The starting design is a 114-residue nanobody, modelled with its CDR1 and CDR3 loops against a helix and adjoining loop of Cas2, a CRISPR-associated endoribonuclease from an unclassified Zixibacteria bacterium. All structures and binding changes here are computer predictions, not observations.

Target: MYYLVSYDIADNKQRGRAAKILDDYGSRVQKSVFEIAGLSDEMWKNCLARLNKYVKLGDEDSIRIYLMCETCRGKVQVIGKGPAPMESPDVIII

Starting nanobody: QVQLVESGGGLVQVGGSLRLSCVVSGSLFEFMDAGWYRQAPGKRREMVADISSEGTTKYAGSVKGRFTISRDNAKKTSYLQMNNVKPEDTGVYYCRLEFLREYWGQGTQVTVSS

In silico complex, binder last:
């Protein structure tokens, strides 16, 4: 399964906790954007459980999770500086 | 964009039974804590029952032994089974969810008649 996770969290402490947790499961590709690939269902559930345990969202905050299809993932383009899109779940992050 | 739709409210006779349902939109229900709260006219909203994402239940003393909270993660639904209802159970019943923040339904009226 491939996920793009983008968050908009105002509080620095809560934002830092979200980033720190997501860093254990995926790669940071922009300041508030992570790519997550190759997770089992169990690992994904664990990621969500940790976010729920340690992060509190304010009224204006959000986390967006996009399920990315395999074909769509292969068509991601990067303009400017940044890490290359993930090409294979077995190669990207663990 | 969590949306909650309560149903199952209405008129019920004293000693009767009623089942409330809360259907939740989105793919994250299995990670959410769920609950039911109620509010009678002129009173504060009070907890009735809670069920954690792990299945652990908690009840207000006034409903313990009469009400049962349950969940069906496949149907993304939280249930409140209300048995042996009493006049003091009359009120608006609200579905509550929590995942990173709180979510509330619009409420469903339960009226216990003699």
């Amino acid at each position: 399964m491939y996920y793009l996770v983008s968050y908009d969290i105002a509080d620095n402490k809560q934002r830092g906790r979200a980033a720190k947790i997501l860093d254990d499961y995926g790669s940071r590709v922009q300041k508030s954007v992570f790519e997550i690939a190759g997770l089992s269902d169990e690992m994904w559930k664990n990621c969500l459980a940790r976010l729920n345990k340690y992060v509190k969202l304010g009224d204006e905050d959000s986390i967006r999770i996009y399920l990315m299809c395999e074909t769509c993932r292969g068509k991601v383009q990067v303009i400017g500086k940044g890490p290359a899109p993930m090409e294979s779940p077995d190669v990207i992050i663990i | 964009q969590v949306q909650l739709v309560e149903s199952g409210g209405g008129l019920v006779q004293v000693g009767g039974s009623l089942r409330l349902s809360c259907v939740v939109s989105g793919s994250l229900f299995e990670f959410m804590d769920a609950g039911w709260y109620r509010q009678a006219p002129g009173k504060r909203r009070e907890m009735v029952a809670d069920i954690s994402s792990e299945g652990t239940t908690k009840y207000a003393g006034s409903v313990k032994g009469r009400f049962t909270i349950s969940r069906d993660n496949a149907k993304k639904t939280s249930y409140l089974q209300m048995n042996n209802v009493k006049p003091e159970d009359t009120g608006v019943y609200y579905c509550r969810l929590e995942f990173l923040r709180e979510y509330w339904g619009q409420g469903t009226q339960v009226t216990v008649s003699s």

Numbering runs sequentially along each chain, without an antibody scheme. In CDR1, E30 forms a salt bridge with the target's K45, and F31 rests against K45 and L48. CDR3, from E98 to R101, follows the target from L48 to D59. Every substitution is made in the nanobody, on the best design so far, called the baseline.

Do E54→D and F99→L give better predicted affinity? E54, in CDR2, has no lasting contact, while F99 lies against the target's L48 and N52. Yes, and this variant becomes the baseline. D54 stays free, L99 touches only N52, and the nanobody's D33 gains a hydrogen bond to N52. The smaller leucine may let the loops settle closer, though neither substitution is tested alone.

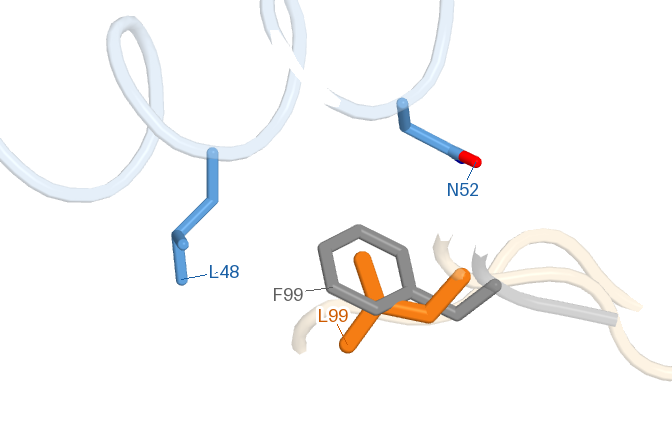
F99→L beside the target's L48 and N52, with the old side chain gray, the new one orange and target residues blue. Each close-up shows one of several predicted models, with close polar atoms joined by dashes; the discussion ignores those that don't recur across predictions.

Do E30→Y, E98→H, L100→Y and R101→N improve predicted recognition? E30, E98 and R101 form salt bridges with the target's K45, K56 and D59, and L100 nestles among its L51, N52, V55 and L57. No, recognition worsens sharply. The model finds no reliable pose, plausibly because three charge pairs vanish as a bulky ring replaces the leucine.

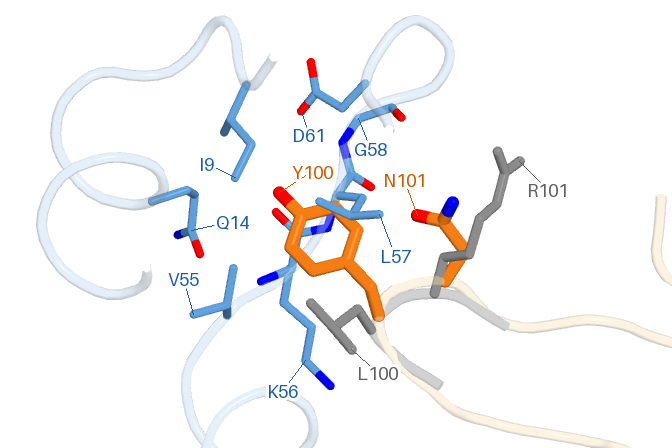
L100→Y and R101→N, overlaid on the baseline pose near the target's V55, K56 and L57.

Is the L28→M variant expected to be a poorer binder? L28, in CDR1, makes no consistent target contact. No, it is about equivalent, and the baseline stays. Methionine only grazes the target's L48, apparently too lightly to matter.

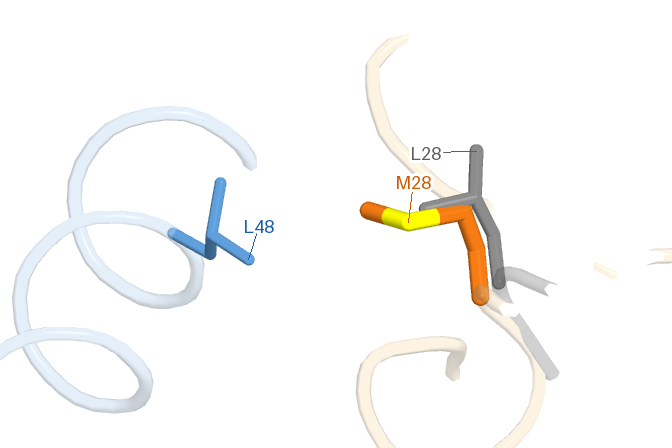
L28→M with the target's L48.

What is the predicted effect of L100→G? Besides its side-chain packing, L100 hydrogen-bonds through its backbone to the target's N52 and to the backbone of L57. Strongly negative. The nanobody no longer docks convincingly. Glycine could still make backbone bonds, so the likely costs are lost hydrophobic packing and a floppier loop.

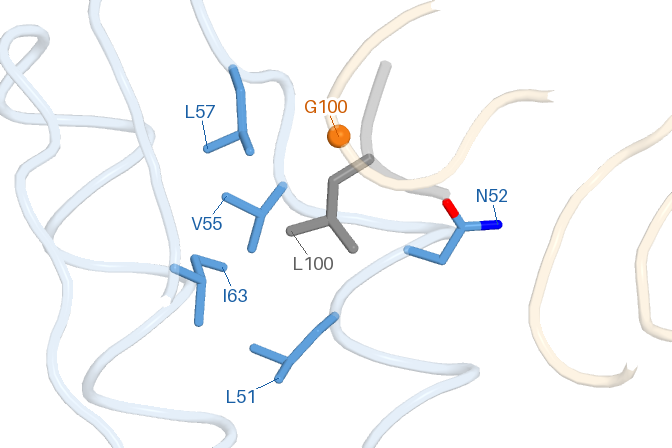
L100→G with the target's L51, N52, V55, L57 and I63.

Do E98→D and L100→I give better modelled affinity? E98 pairs with the target's K56 and bonds to N52 through its backbone, while L100 occupies the hydrophobic patch around L51. No, much poorer affinity, with no dependable pose. Both substitutions look conservative, but aspartate has less reach and isoleucine branches right beside the backbone. Either could spoil the fit.

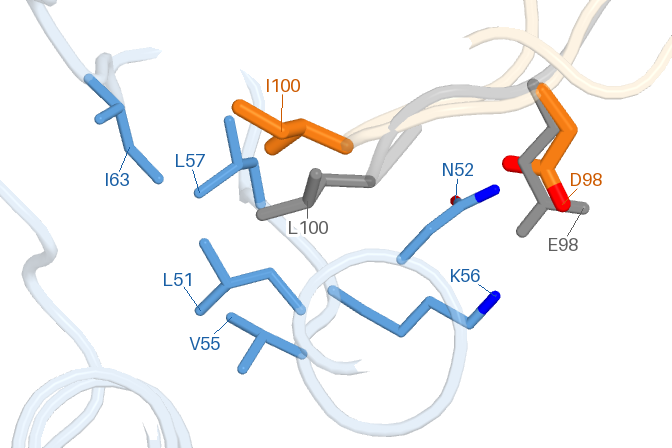
E98→D and L100→I, overlaid on the baseline pose near the target's N52, K56 and L57.

Do D33→N and L99→D improve computed recognition? Both old residues meet the target's N52, D33 through a hydrogen bond and L99 through packing. No, recognition is far worse, and the placement becomes uncertain. Altering both partners of N52 while putting a charge near the target's greasy L48 may be too much.

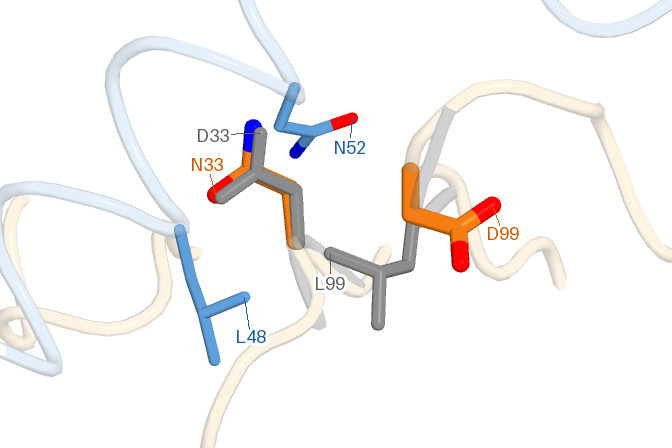
D33→N and L99→D, overlaid on the baseline pose beside the target's L48 and N52.

Is the variant with F31→M and L100→V a poorer binder in the model? F31 covers the target's W44, K45 and L48, and L100 sits against L51, V55 and L57. Yes, a far poorer one, with no trustworthy pose. Losing a ring and shortening the leucine probably weakens two hydrophobic footholds at once.

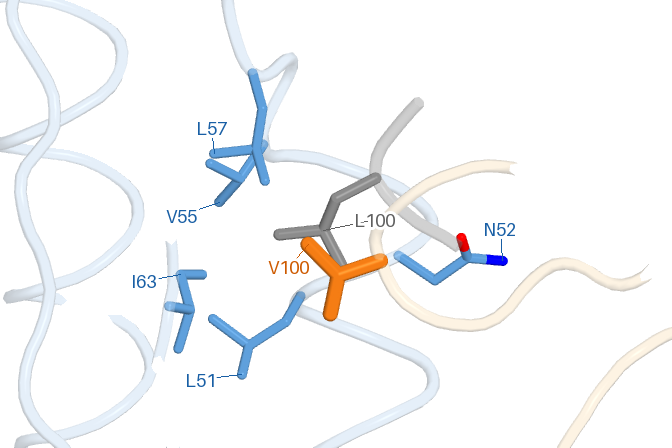
L100→V with the target's L51, N52, V55, L57 and I63.

How do F31→N, E98→D, L100→Q and R101→G affect predicted binding? F31 and L100 supply hydrophobic packing, while E98 and R101 pair with the target's K56 and D59. Very negatively. No clear binding arrangement emerges. Polar amides presumably suit the oily surfaces badly, though four simultaneous substitutions obscure the cause.

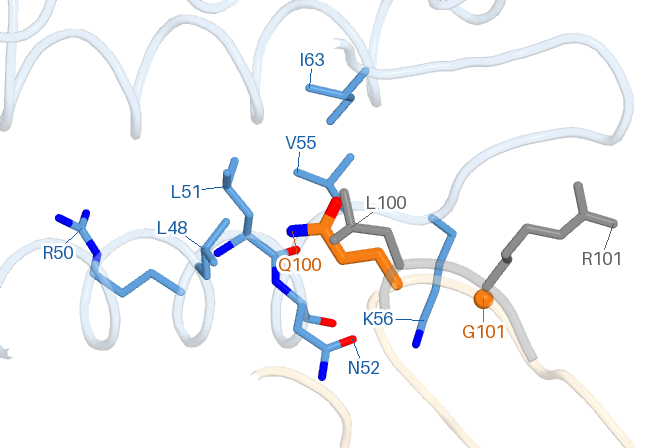
L100→Q and R101→G, overlaid on the baseline pose near the target's L51, V55 and K56.

Do F31→M, E98→T, L99→V and L100→Q raise the expected affinity? F31 lies along the target's helix, and the three CDR3 residues all touch its N52. No, affinity is much poorer, and the model cannot settle on a pose. Glutamine facing the hydrophobic patch is again a suspect, as are two neighbors that now branch close to the backbone.

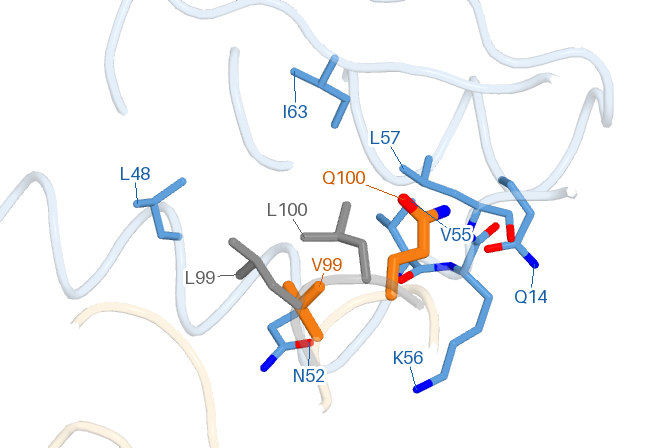
L99→V and L100→Q, overlaid on the baseline pose near the target's N52, V55 and L57.

Does L100→F improve predicted recognition? The leucine fits between the target's L51, V55 and L57. No, recognition worsens greatly, leaving no credible pose. Phenylalanine is hydrophobic too, so the trouble is probably shape: a broad, rigid ring may not fit where a branched chain does.

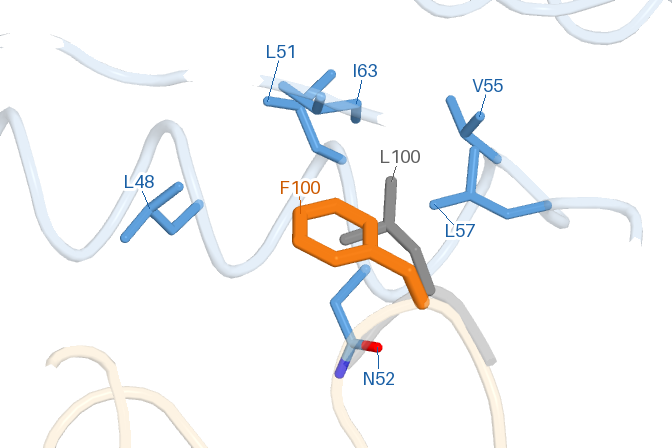
L100→F with the target's L48, L51, N52, V55, L57 and I63.

Is the variant with E98→I and L99→Y predicted to be a poorer binder? E98 contacts the target's K56 and N52, and L99 leans on N52. Yes, much poorer, with no well-defined placement. Isoleucine offers these polar partners no side-chain bonds, and tyrosine may crowd the helix.

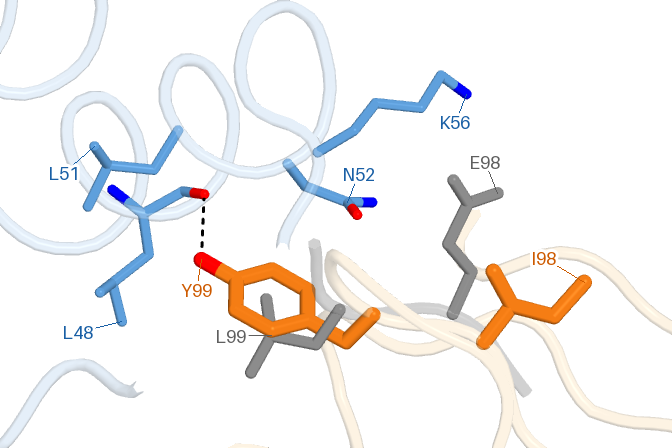
E98→I and L99→Y with the target's L48, L51, N52 and K56.

What does L100→M do to computed binding? The leucine touches the target's L51, N52, V55 and L57, with backbone bonds to N52 and L57. The effect is positive, and this becomes the baseline. Methionine keeps both bonds and trades packing against N52 for contact with I63, on a target strand. Its slim, flexible chain seems to reach deeper into the patch.

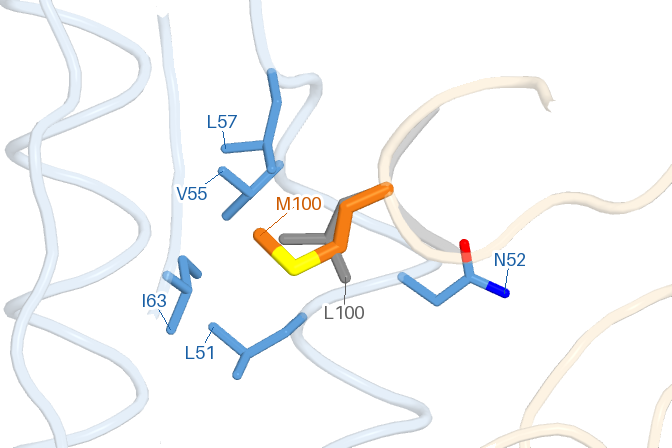
L100→M with the target's L51, N52, V55, L57 and I63.

Do E98→Q and L99→Y give better predicted affinity? E98 forms its salt bridge with the target's K56, and L99 rests on N52. No, poorer affinity. Q98 hydrogen-bonds to N52, Y99 packs against L48 and N52 and bonds to L48's backbone, and R101 regains a salt bridge with D59. However, the K56 bridge and the nanobody's D33 bond to N52 disappear. The larger ring may displace D33, an arrangement reminiscent of the original F99.

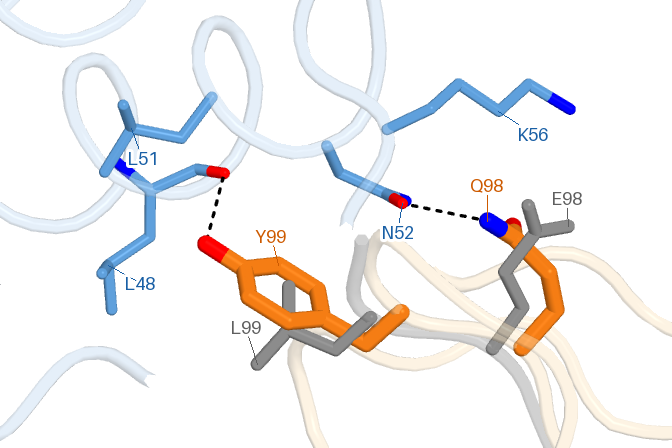
E98→Q and L99→Y with the target's L48, L51, N52 and K56.

Do F31→Y and E98→K improve modelled recognition? In this baseline, F31 touches the target's K45 and L48, and E98 pairs with K56. Yes, recognition improves, and both are carried forward. Y31 also reaches W44, while K98 gives up the salt bridge and hydrogen-bonds to both the side chain and backbone of the target's N52. The credit cannot be divided, but the K56 pairing appears dispensable.

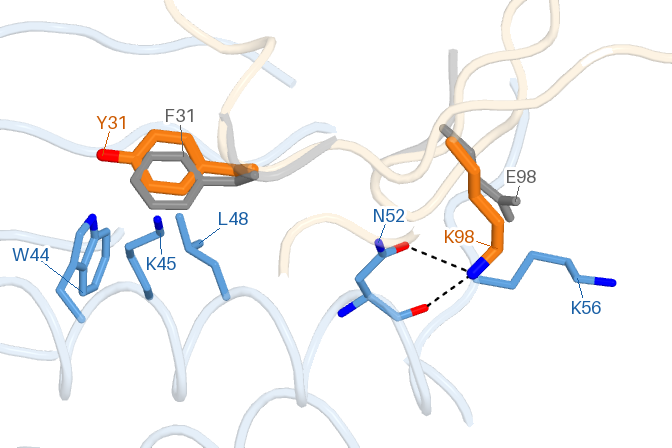
F31→Y and E98→K with the target's W44, K45, L48, N52 and K56.

Is the L28→M variant of this baseline a poorer binder by prediction? L28 now contacts I92, near the target's C-terminus. No, it is roughly equivalent, so leucine stays. Methionine brushes L48 instead, suggesting an exchange of one marginal contact for another.

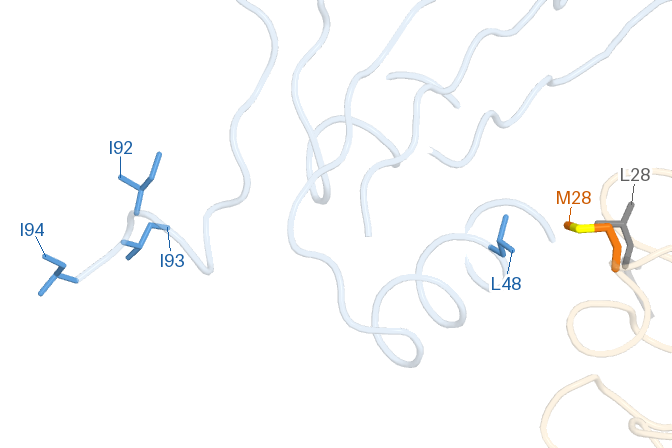
L28→M with the target's L48, I92, I93 and I94.

What is the expected effect of S52→D, S53→T, G55→D and R101→Y? The three CDR2 residues have no stable target contacts, and R101 only skims the target's L57, G58 and D59. Positive, and all four enter the baseline. Y101 packs against L57 and hydrogen-bonds to D59. The backbone of T53 bonds to the target's K45, and the nanobody's D54 gains a salt bridge with that lysine. D52 and D55 make no lasting contact, though a more acidic loop may help attract K45. No substitution is isolated here.

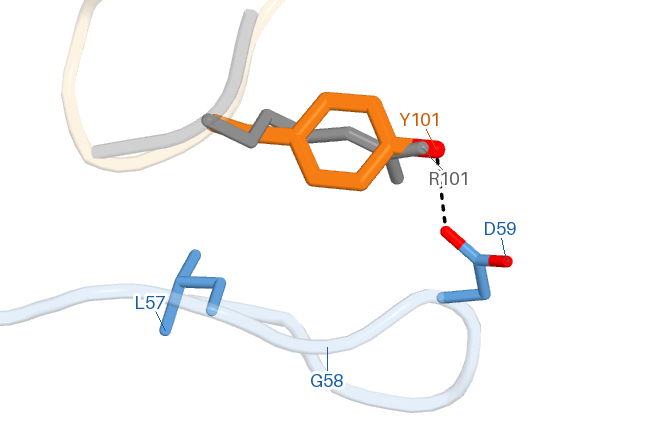
R101→Y with the target's L57, G58 and D59.

Does M100→V give better computed affinity? Methionine contacts the target's L51, V55, L57 and I63, with backbone bonds to N52 and L57. No, poorer affinity, so methionine stays. Valine keeps all the same partners, which leaves the drop unexplained by contacts alone. It may simply fill the space less fully.

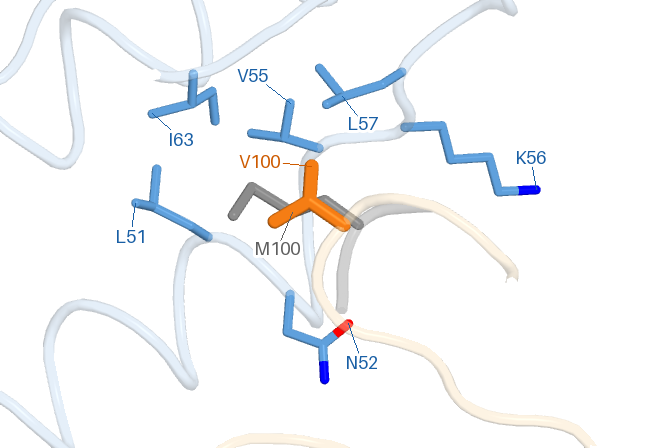
M100→V with the target's L51, N52, V55, K56, L57 and I63.

The best design overall carries F31→Y, S52→D, S53→T, E54→D, G55→D, E98→K, F99→L, L100→M and R101→Y. It is predicted to bind far better than the start, with moderate confidence in its interface.

Final nanobody: QVQLVESGGGLVQVGGSLRLSCVVSGSLFEYMDAGWYRQAPGKRREMVADIDTDDTTKYAGSVKGRFTISRDNAKKTSYLQMNNVKPEDTGVYYCRLKLMYEYWGQGTQVTVSS

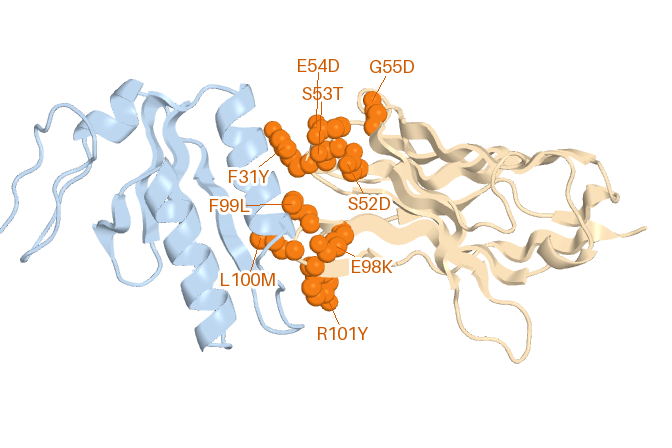
The final complex, with the target pale blue, the nanobody pale orange and side chains that differ from the start as orange spheres.

Above all, the predictions favor a flexible, nonaromatic hydrophobic side chain at nanobody position 100, facing the target's L51, V55, L57 and I63, with its backbone bonded to N52 and L57. Methionine does best and leucine serves. Glycine and phenylalanine are strongly disfavored, and valine falls short of methionine. Isoleucine, glutamine and tyrosine appear there only in combinations, all of which fare badly.

Around that anchor, the favored design surrounds the target's N52 with hydrogen bonds from D33 and K98 and packing from L99. It lays an aromatic ring at 31 across the target's W44, K45 and L48, offers K45 an acidic CDR2, and uses Y101 to meet both L57 and D59. These preferences are less certain because they come from grouped substitutions. Variants that remove the ring at 31 or put tyrosine or aspartate at 99 all lose ground in the model, while leucine and methionine do about equally well at 28.